The target is a histidine kinase from Bacteroidota.

Target sequence: MNEKPNLDYIQKISGGDQAFEEKLLAVIRKEIVVEIDEYQENMKELLLDKASENIHKLKHKISILGLEKGYKIAVEFEEELKRGDFCHKEQFDEILKNILTFINES

Starting minibinder: SRRRRREEEEEEREEEEEALAMRLPRYLSQLARAAAEARRAGSGAGPSRSLSLKLMRLLDTQPPRILDRLLEILVRRKRQQ

Folding the sequences together gives this model.
Amino acid sequence: MNEKPNLDYIQKISGGDQAFEEKLLAVIRKEIVVEIDEYQENMKELLLDKASENIHKLKHKISILGLEKGYKIAVEFEEELKRGDFCHKEQFDEILKNILTFINES
Amino acid sequence: SRRRRREEEEEEREEEEEALAMRLPRYLSQLARAAAEARRAGSGAGPSRSLSLKLMRLLDTQPPRILDRLLEILVRRKRQQ
């Protein structure tokens, strides 16, 4: 995966309003950590419908952080889990790891 | 009656938050236009400041619900470009 998480789109919609940009990012950071933890717990317990709900929310954060290929993988994985398939699990987990590294460094 | 008054206040707050969430697409359109105007003008200074304050306050009140809706709208717009 060549794309990396970034703030380009968040900065674009913020239009130089740094307080709004920082607030939006702060809320995203808090919620994405919680949602990733819930996803991991639901996958561990094989609660696949709940994990799919976690992916539904996570995919929007993935896209907002500039990961367009990651968004498409998340959409496919969300649908796969509804029928018990795990084809994109490793790719999706790598996307989440990259995001966690990014929010810890920034 | 104290409990009833608190319940009425909570219902009013919830109604206001729902009304604001229903208006998010319009608020985001106004913010996007203001951001585009700021980029062209090179100033970045806030014609959208009142609107961004409303959105930040909304995010403070119900962060998961409001964030989810906000991001859904933003992603939809990003994909339409």
């Amino acid at each position: 995966m060549n794309e990396k998480p970034n703030l380009d789109y968040i900065q674009k919609i913020s239009g130089g309003d740094q307080a709004f940009e920082e607030k939006l990012l702060a809320v995203i950071r808090k919620e994405i950590v919680v949602e990733i933890d819930e996803y991991q717990e639901n996958m561990k317990e094989l609660l696949l419908d709940k994990a799919s709900e976690n992916i539904h929310k996570l995919k929007h954060k993935i896209s907002i952080l500039g990961l367009e290929k990651g968004y498409k993988i998340a959409v496919e994985f969300e649908e796969e889990l509804k029928r018990g398939d795990f084809c994109h699990k490793e790719q999706f987990d790598e996307i989440l790891k990259n995001i966690l590294t990014f929010i810890n460094e920034s | 009656s104290r409990r009833r008054r608190r319940e009425e206040e909570e219902e009013e707050r919830e109604e206001e938050e729902e009304a604001l969430a229903m208006r998010l697409p319009r608020y985001l359109s106004q913010l996007a236009r203001a951001a585009a105007e700021a980029r062209r003008a090179g100033s970045g200074a806030g014609p959208s400041r009142s609107l961004s304050l409303k959105l930040m306050r909304l995010l403070d009140t119900q962060p998961p619900r409001i964030l989810d809706r906000l991001l859904e709208i933003l992603v939809r717009r990003k994909r339409q470009q």

All structures and binding changes here were predicted by computer, and none was measured at the bench.

## Candidate 1

The binder received M56N and D68V, and the predicted outcome was a large decline in binding. M56 had rested against the target's A19, F20 and K23, while D68 had formed salt bridges with its K57 and K61. The variant could not be placed reliably, so either loss may have mattered. The starting design remained the template.

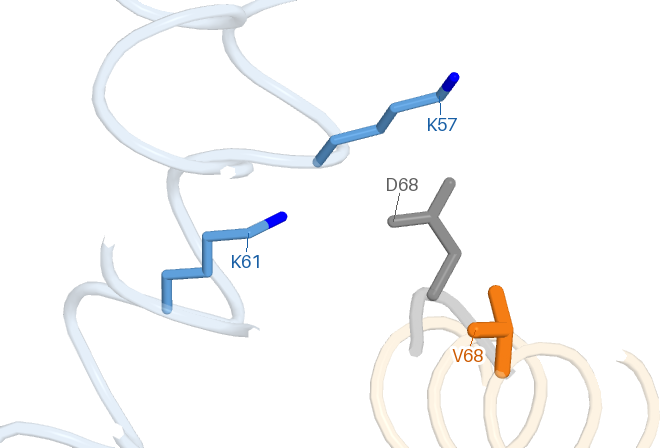
D68V overlaid on the earlier pose, with the old side chain gray, the new one orange, and target K57 and K61 blue. The close-ups each come from a single predicted structure, whose polar contacts are dashed; the text follows the consensus of the predictions, so the two can differ.

## Candidate 2

The A32M and M56E variant was a keeper, predicted to bind better, and became the template. In the binder's first helix, M32 reached target I13, where alanine had made no steady contact. In the second, E56 stayed against target F20 and K23 and hydrogen-bonded to the F20 backbone, despite the like charge of target D17 nearby. Either edit could have supplied the gain.

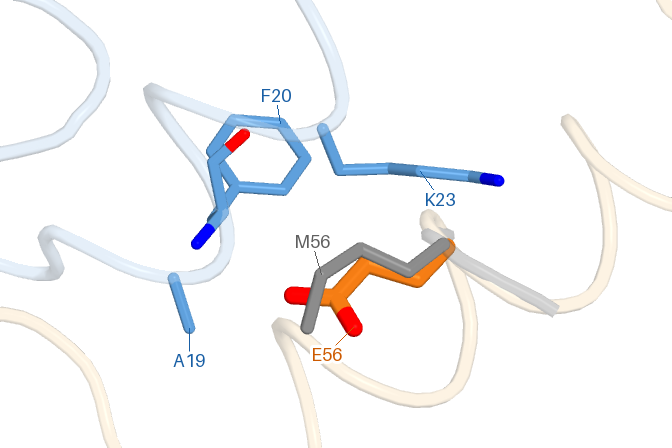
M56E beside target A19, F20 and K23.

## Candidate 3

Carrying L28V and P64S, the binder was expected to attach more firmly, and both edits were kept. Binder position 28 had no steady target contact before or after. In the third helix, S64 replaced proline's packing against target E31 with a hydrogen bond. A hydroxyl suits that carboxylate, although an indirect contribution from L28V could not be excluded.

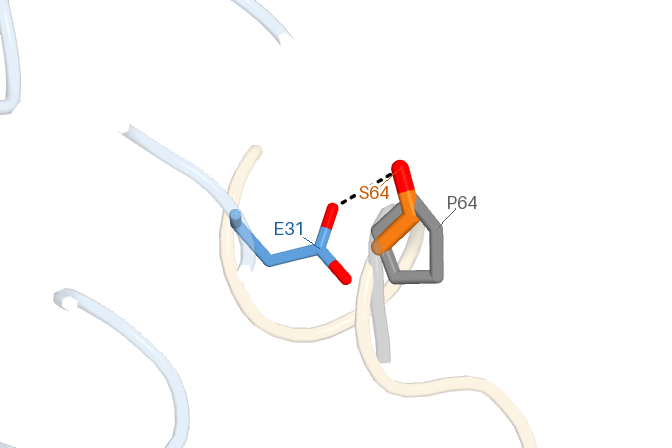
P64S beside target E31.

## Candidate 4

The edits L31M and R49N brought a decline in predicted binding. Binder M31 still lay against target F20, but N49 gave up arginine's salt bridge to target D17, and binder P47 lost touch with target G15. The missing salt bridge or methionine's different fit against the ring could have been responsible.

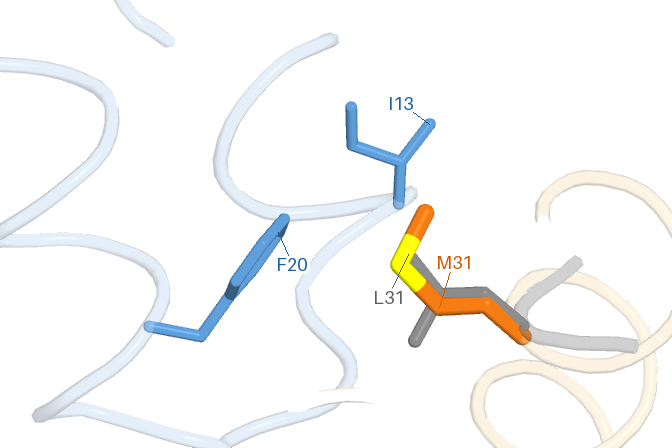
L31M with target I13 and F20.

## Candidate 5

The L67W and V75T variant was dropped, with far worse modelled binding. W67 kept leucine's contacts with target V27, I28 and E31, reached L24 and hydrogen-bonded to E31. T75 bonded to the backbone of target H60 but left S63. The added contacts did not explain the result; perhaps the indole was too bulky, or threonine too polar.

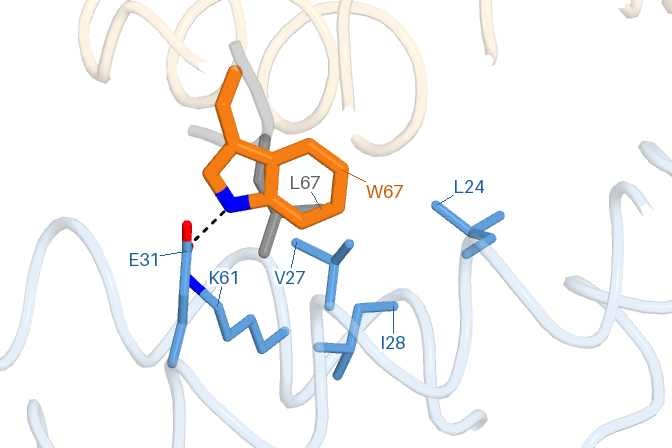
L67W among target L24, V27, I28, E31 and K61.

## Candidate 6

With E56Q and S64P, the binder was predicted to hold about as firmly, so the template stayed. Q56 removed the like charge near target D17 but lost the bond to the F20 backbone, and P64 only grazed target E31. Elsewhere, binder R49 let go of D17 while A35 and R39 gained contacts with target I13 and K12. These shifts may have cancelled out.

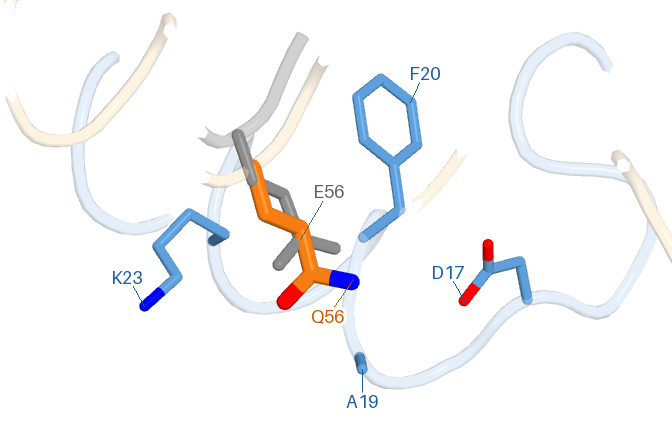
E56Q with target D17, A19, F20 and K23.

## Candidate 7

S52A, D68N and R76E went in together, and the computed outcome was an improvement, making this the template. A52 stayed against target F20 without serine's hydrogen bond to D17. N68 lay along target K57 and hydrogen-bonded to K61, so a negative charge there appeared dispensable. E76 made no steady contact, while binder K78 gained a further hydrogen bond to target S63. No single edit could be credited.

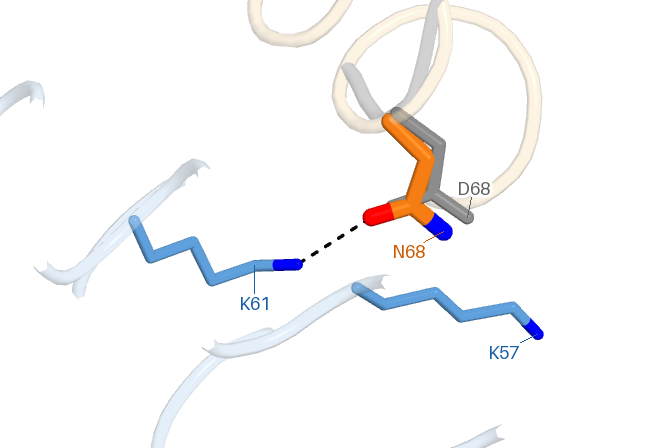
D68N beside target K57 and K61.

## Candidate 8

The A52Q, L55E and K78I variant was predicted to bind far worse and was discarded. No dependable pose emerged. Binder A52 and L55 had covered target F20, a poor partner for a carboxylate. K78 had touched target Y9, hydrogen-bonded to S63 and paired with E68, and isoleucine could supply none of that polar bonding.

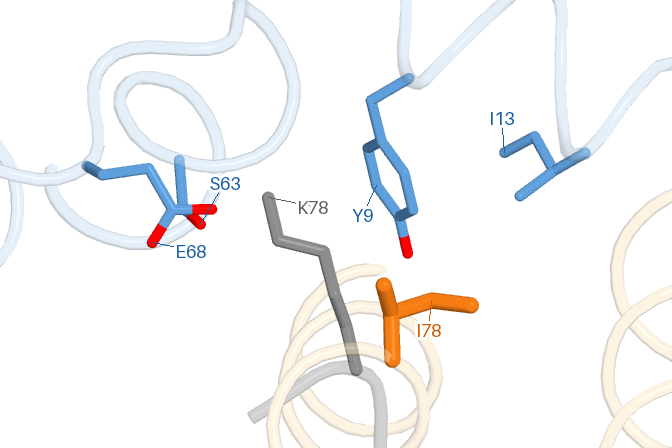
K78I with target Y9, I13, S63 and E68.

## Candidate 9

Bearing L55A and L67F, the binder was expected to attach much less firmly, and its placement was uncertain. Alanine probably covered less of target F20 than L55 had, while phenylalanine may have crowded target V27, I28 and E31, as tryptophan might have done earlier.

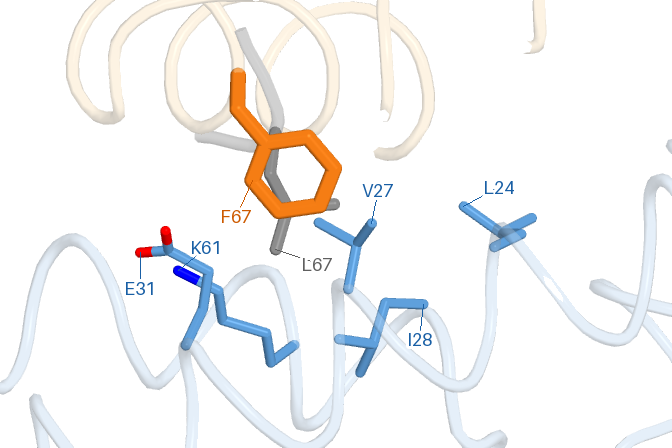
L67F among target L24, V27, I28, E31 and K61.

## Candidate 10

After R6M and P63S, predicted binding declined. Binder position 6 made no steady contact either way, and P63 had only brushed target V27 and E31, which S63 did not engage. Yet binder A52 lost target F20, L67 lost target I28, and other contacts formed. Removing the proline may have shifted how the helices sat.

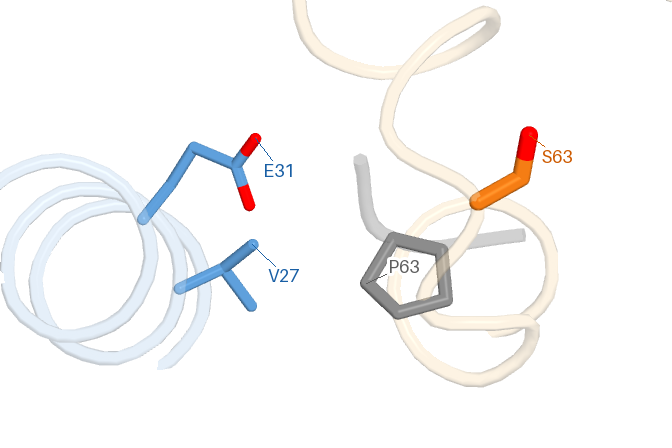
P63S near target V27 and E31.

## Candidate 11

The L71F and L74R variant was rejected, with far worse computed binding and no trustworthy pose. Binder L71 had leaned on target K61 and I64, and L74 on target I13 and I64. A rigid ring and a positive charge plausibly disturbed this snug, largely nonpolar patch.

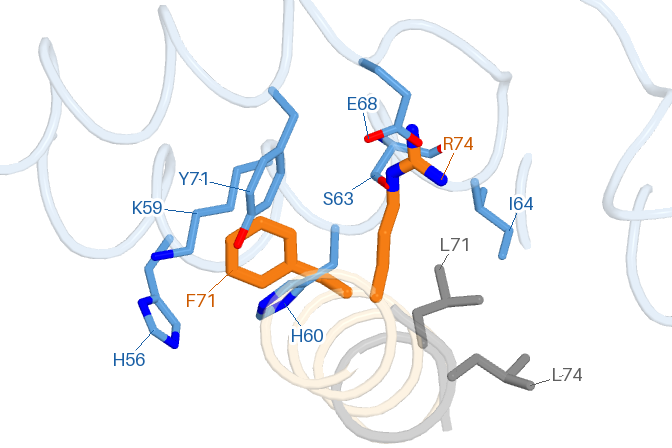
L71F and L74R overlaid on the earlier pose, near target H60, S63, I64, E68 and Y71.

## Candidate 12

Carrying A45S, G46I and L71A, the binder was modelled as holding much more weakly. In its loop, S45 remained marginal, while I46 touched target G16 and D17 but lost glycine's backbone hydrogen bond to G15. A71 met target H60 and I64 but no longer K61, and binder L31 came off target F20. A less flexible loop or thinner packing at position 71 could account for this.

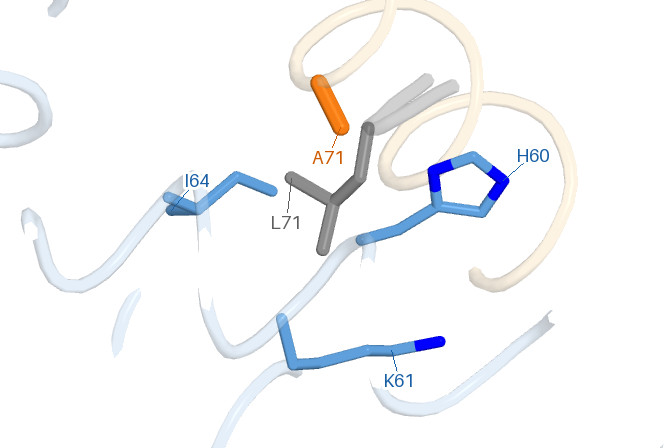
L71A with target H60, K61 and I64.

## Candidate 13

Pairing L71F with L74F produced a steep fall in predicted binding, with no reliable placement. Both side chains stayed hydrophobic, so greasiness alone seemed insufficient around target I64. Shape probably mattered, although L71F, shared with candidate 11, could have caused both declines.

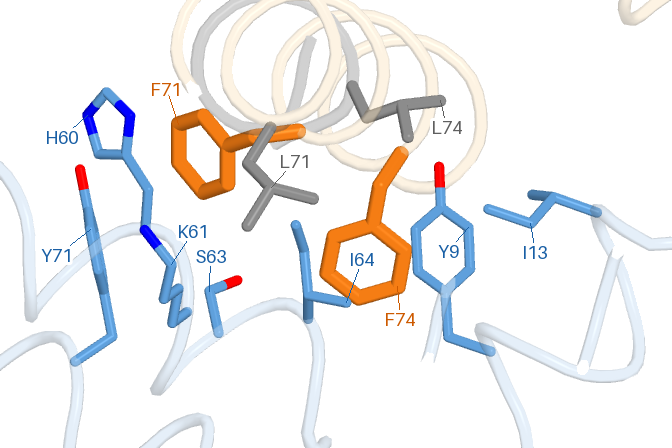
L71F and L74F near target Y9, I13, H60, K61 and I64.

## Candidate 14

The L55Q and L70A variant was set aside, predicted to bind far worse, and its pose was unresolved. Binder L70 had scarcely reached target L24, whereas L55 had sat against target F20. Losing that leucine again looked costly, though L70 may also have supported the binder's fold.

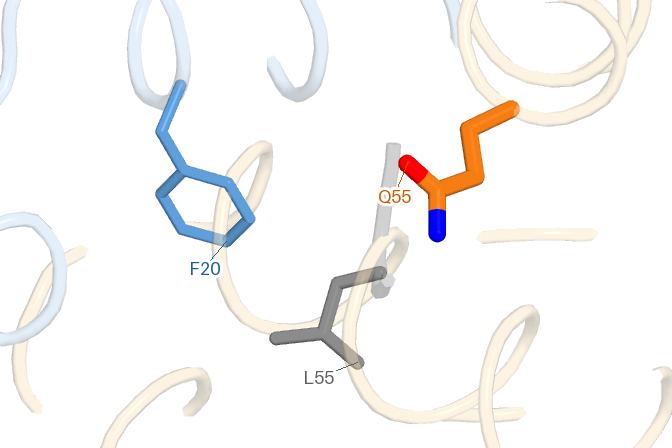
L55Q overlaid on the earlier pose, beside target F20.

## Candidate 15

With R49K and L53A, the expected grip was about the same, and neither edit was adopted. Binder position 53 had no steady contact in either form. K49 lost the salt bridge to target D17, suggesting that this pairing mattered little and casting more suspicion on L31M in candidate 4.

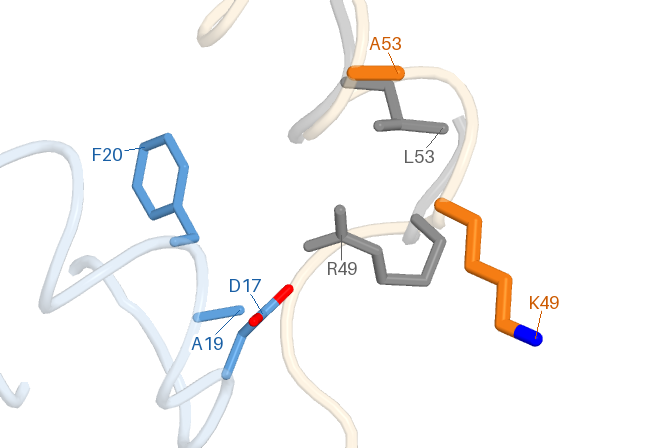
R49K and L53A near target D17, A19 and F20.

## Candidate 16

The binder took A52W and K78L, and computed binding dropped sharply. W52 spread over target S14, D17 and F20 and hydrogen-bonded to D17, but binder L31 lost its hold on F20. L78 merely skimmed target I64, abandoning Y9, S63 and E68. Losing lysine's network was a likely cost, possibly compounded by crowding from tryptophan.

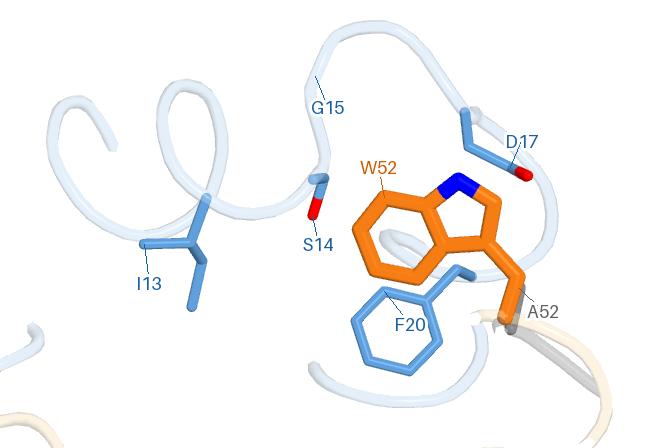
A52W among target I13, S14, G15, D17 and F20.

## Candidate 17

The S64H and E72S variant was dropped for far worse predicted binding. H64 still hydrogen-bonded to target E31, and S72 still touched target H60. Binder K78 lost a bond to target S63, but that had been tolerated in candidate 15. The contacts left this decline unexplained.

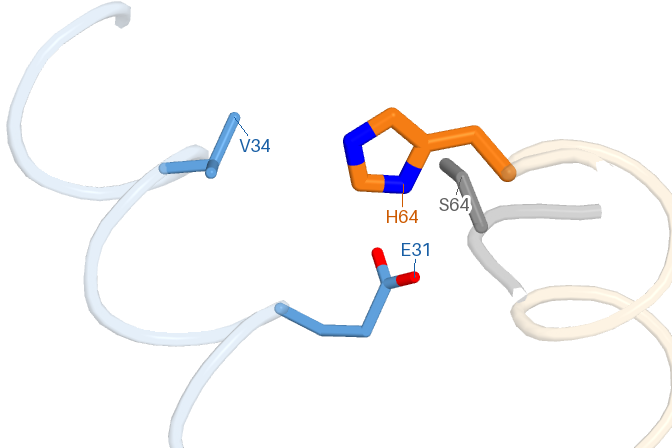
S64H beside target E31 and V34.

## Candidate 18

Given R39T and L74P, the binder was expected to attach far less firmly and could not be positioned with confidence. R39 had lain against target K12 despite their like charges. Proline was the stronger suspect, since it removed the leucine facing target I13 and I64 and probably distorted the third helix.

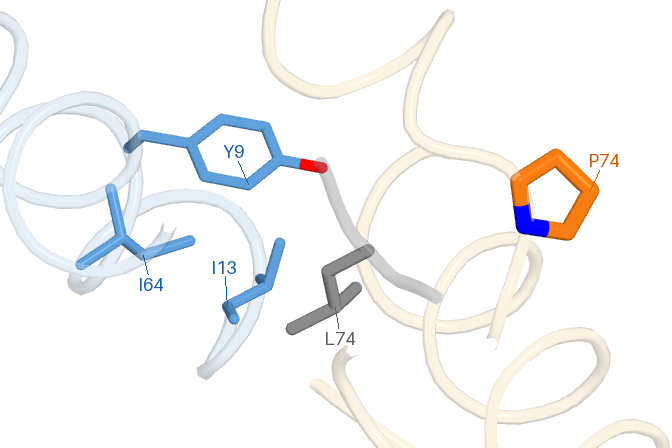
L74P overlaid on the earlier pose, near target Y9, I13 and I64.

## Candidate 19

L67I and E72L left predicted binding essentially unchanged, and the template stood. I67 kept target V27 and E31 but lost I28, which binder L71 picked up. L72 rested on target H60 as glutamate had, suggesting that this contact needed no charge.

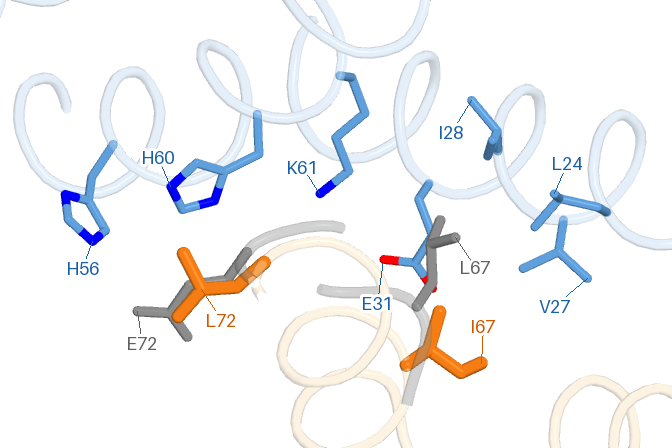
L67I and E72L near target V27, I28, E31, H56 and H60.

## The overall best and what the target favors

Candidate 7 was the best design, with a confidently modelled interface and far better predicted binding than the start. It carried L28V, A32M, S52A, M56E, P64S, D68N and R76E.

Final sequence: SRRRRREEEEEEREEEEEALAMRLPRYVSQLMRAAAEARRAGSGAGPSRSLALKLERLLDTQPSRILNRLLEILVERKRQQ

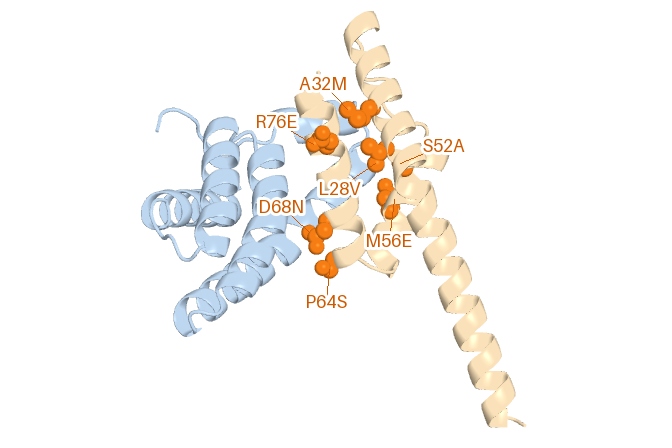
The whole final complex, with the target pale blue, the binder pale orange and side chains that differ from the start as orange spheres.

The predictions favored moderately sized aliphatic side chains at the heart of the interface. Binder L31, L55 and a small A52 surrounded target F20, leucine or isoleucine at 67 met target V27, L71 and L74 covered target I64, and V75 lay against target H60 and Y71.

Around these, they favored polar partners: binder K78 for target S63 and E68, S64 for target E31, N68 for target K61, and glutamate or glutamine at 56 beside target F20 and K23. Binder G46 supplied a backbone bond to target G15. The salt bridges from binder positions 49 and 68 appeared optional.

The predictions disfavored designs with aromatic residues at binder positions 52, 67, 71 or 74, alanine at 55 or 71, polar residues at 55, arginine or proline at 74, or a hydrophobic replacement for K78. Because edits always came in groups, each of these preferences remains an inference.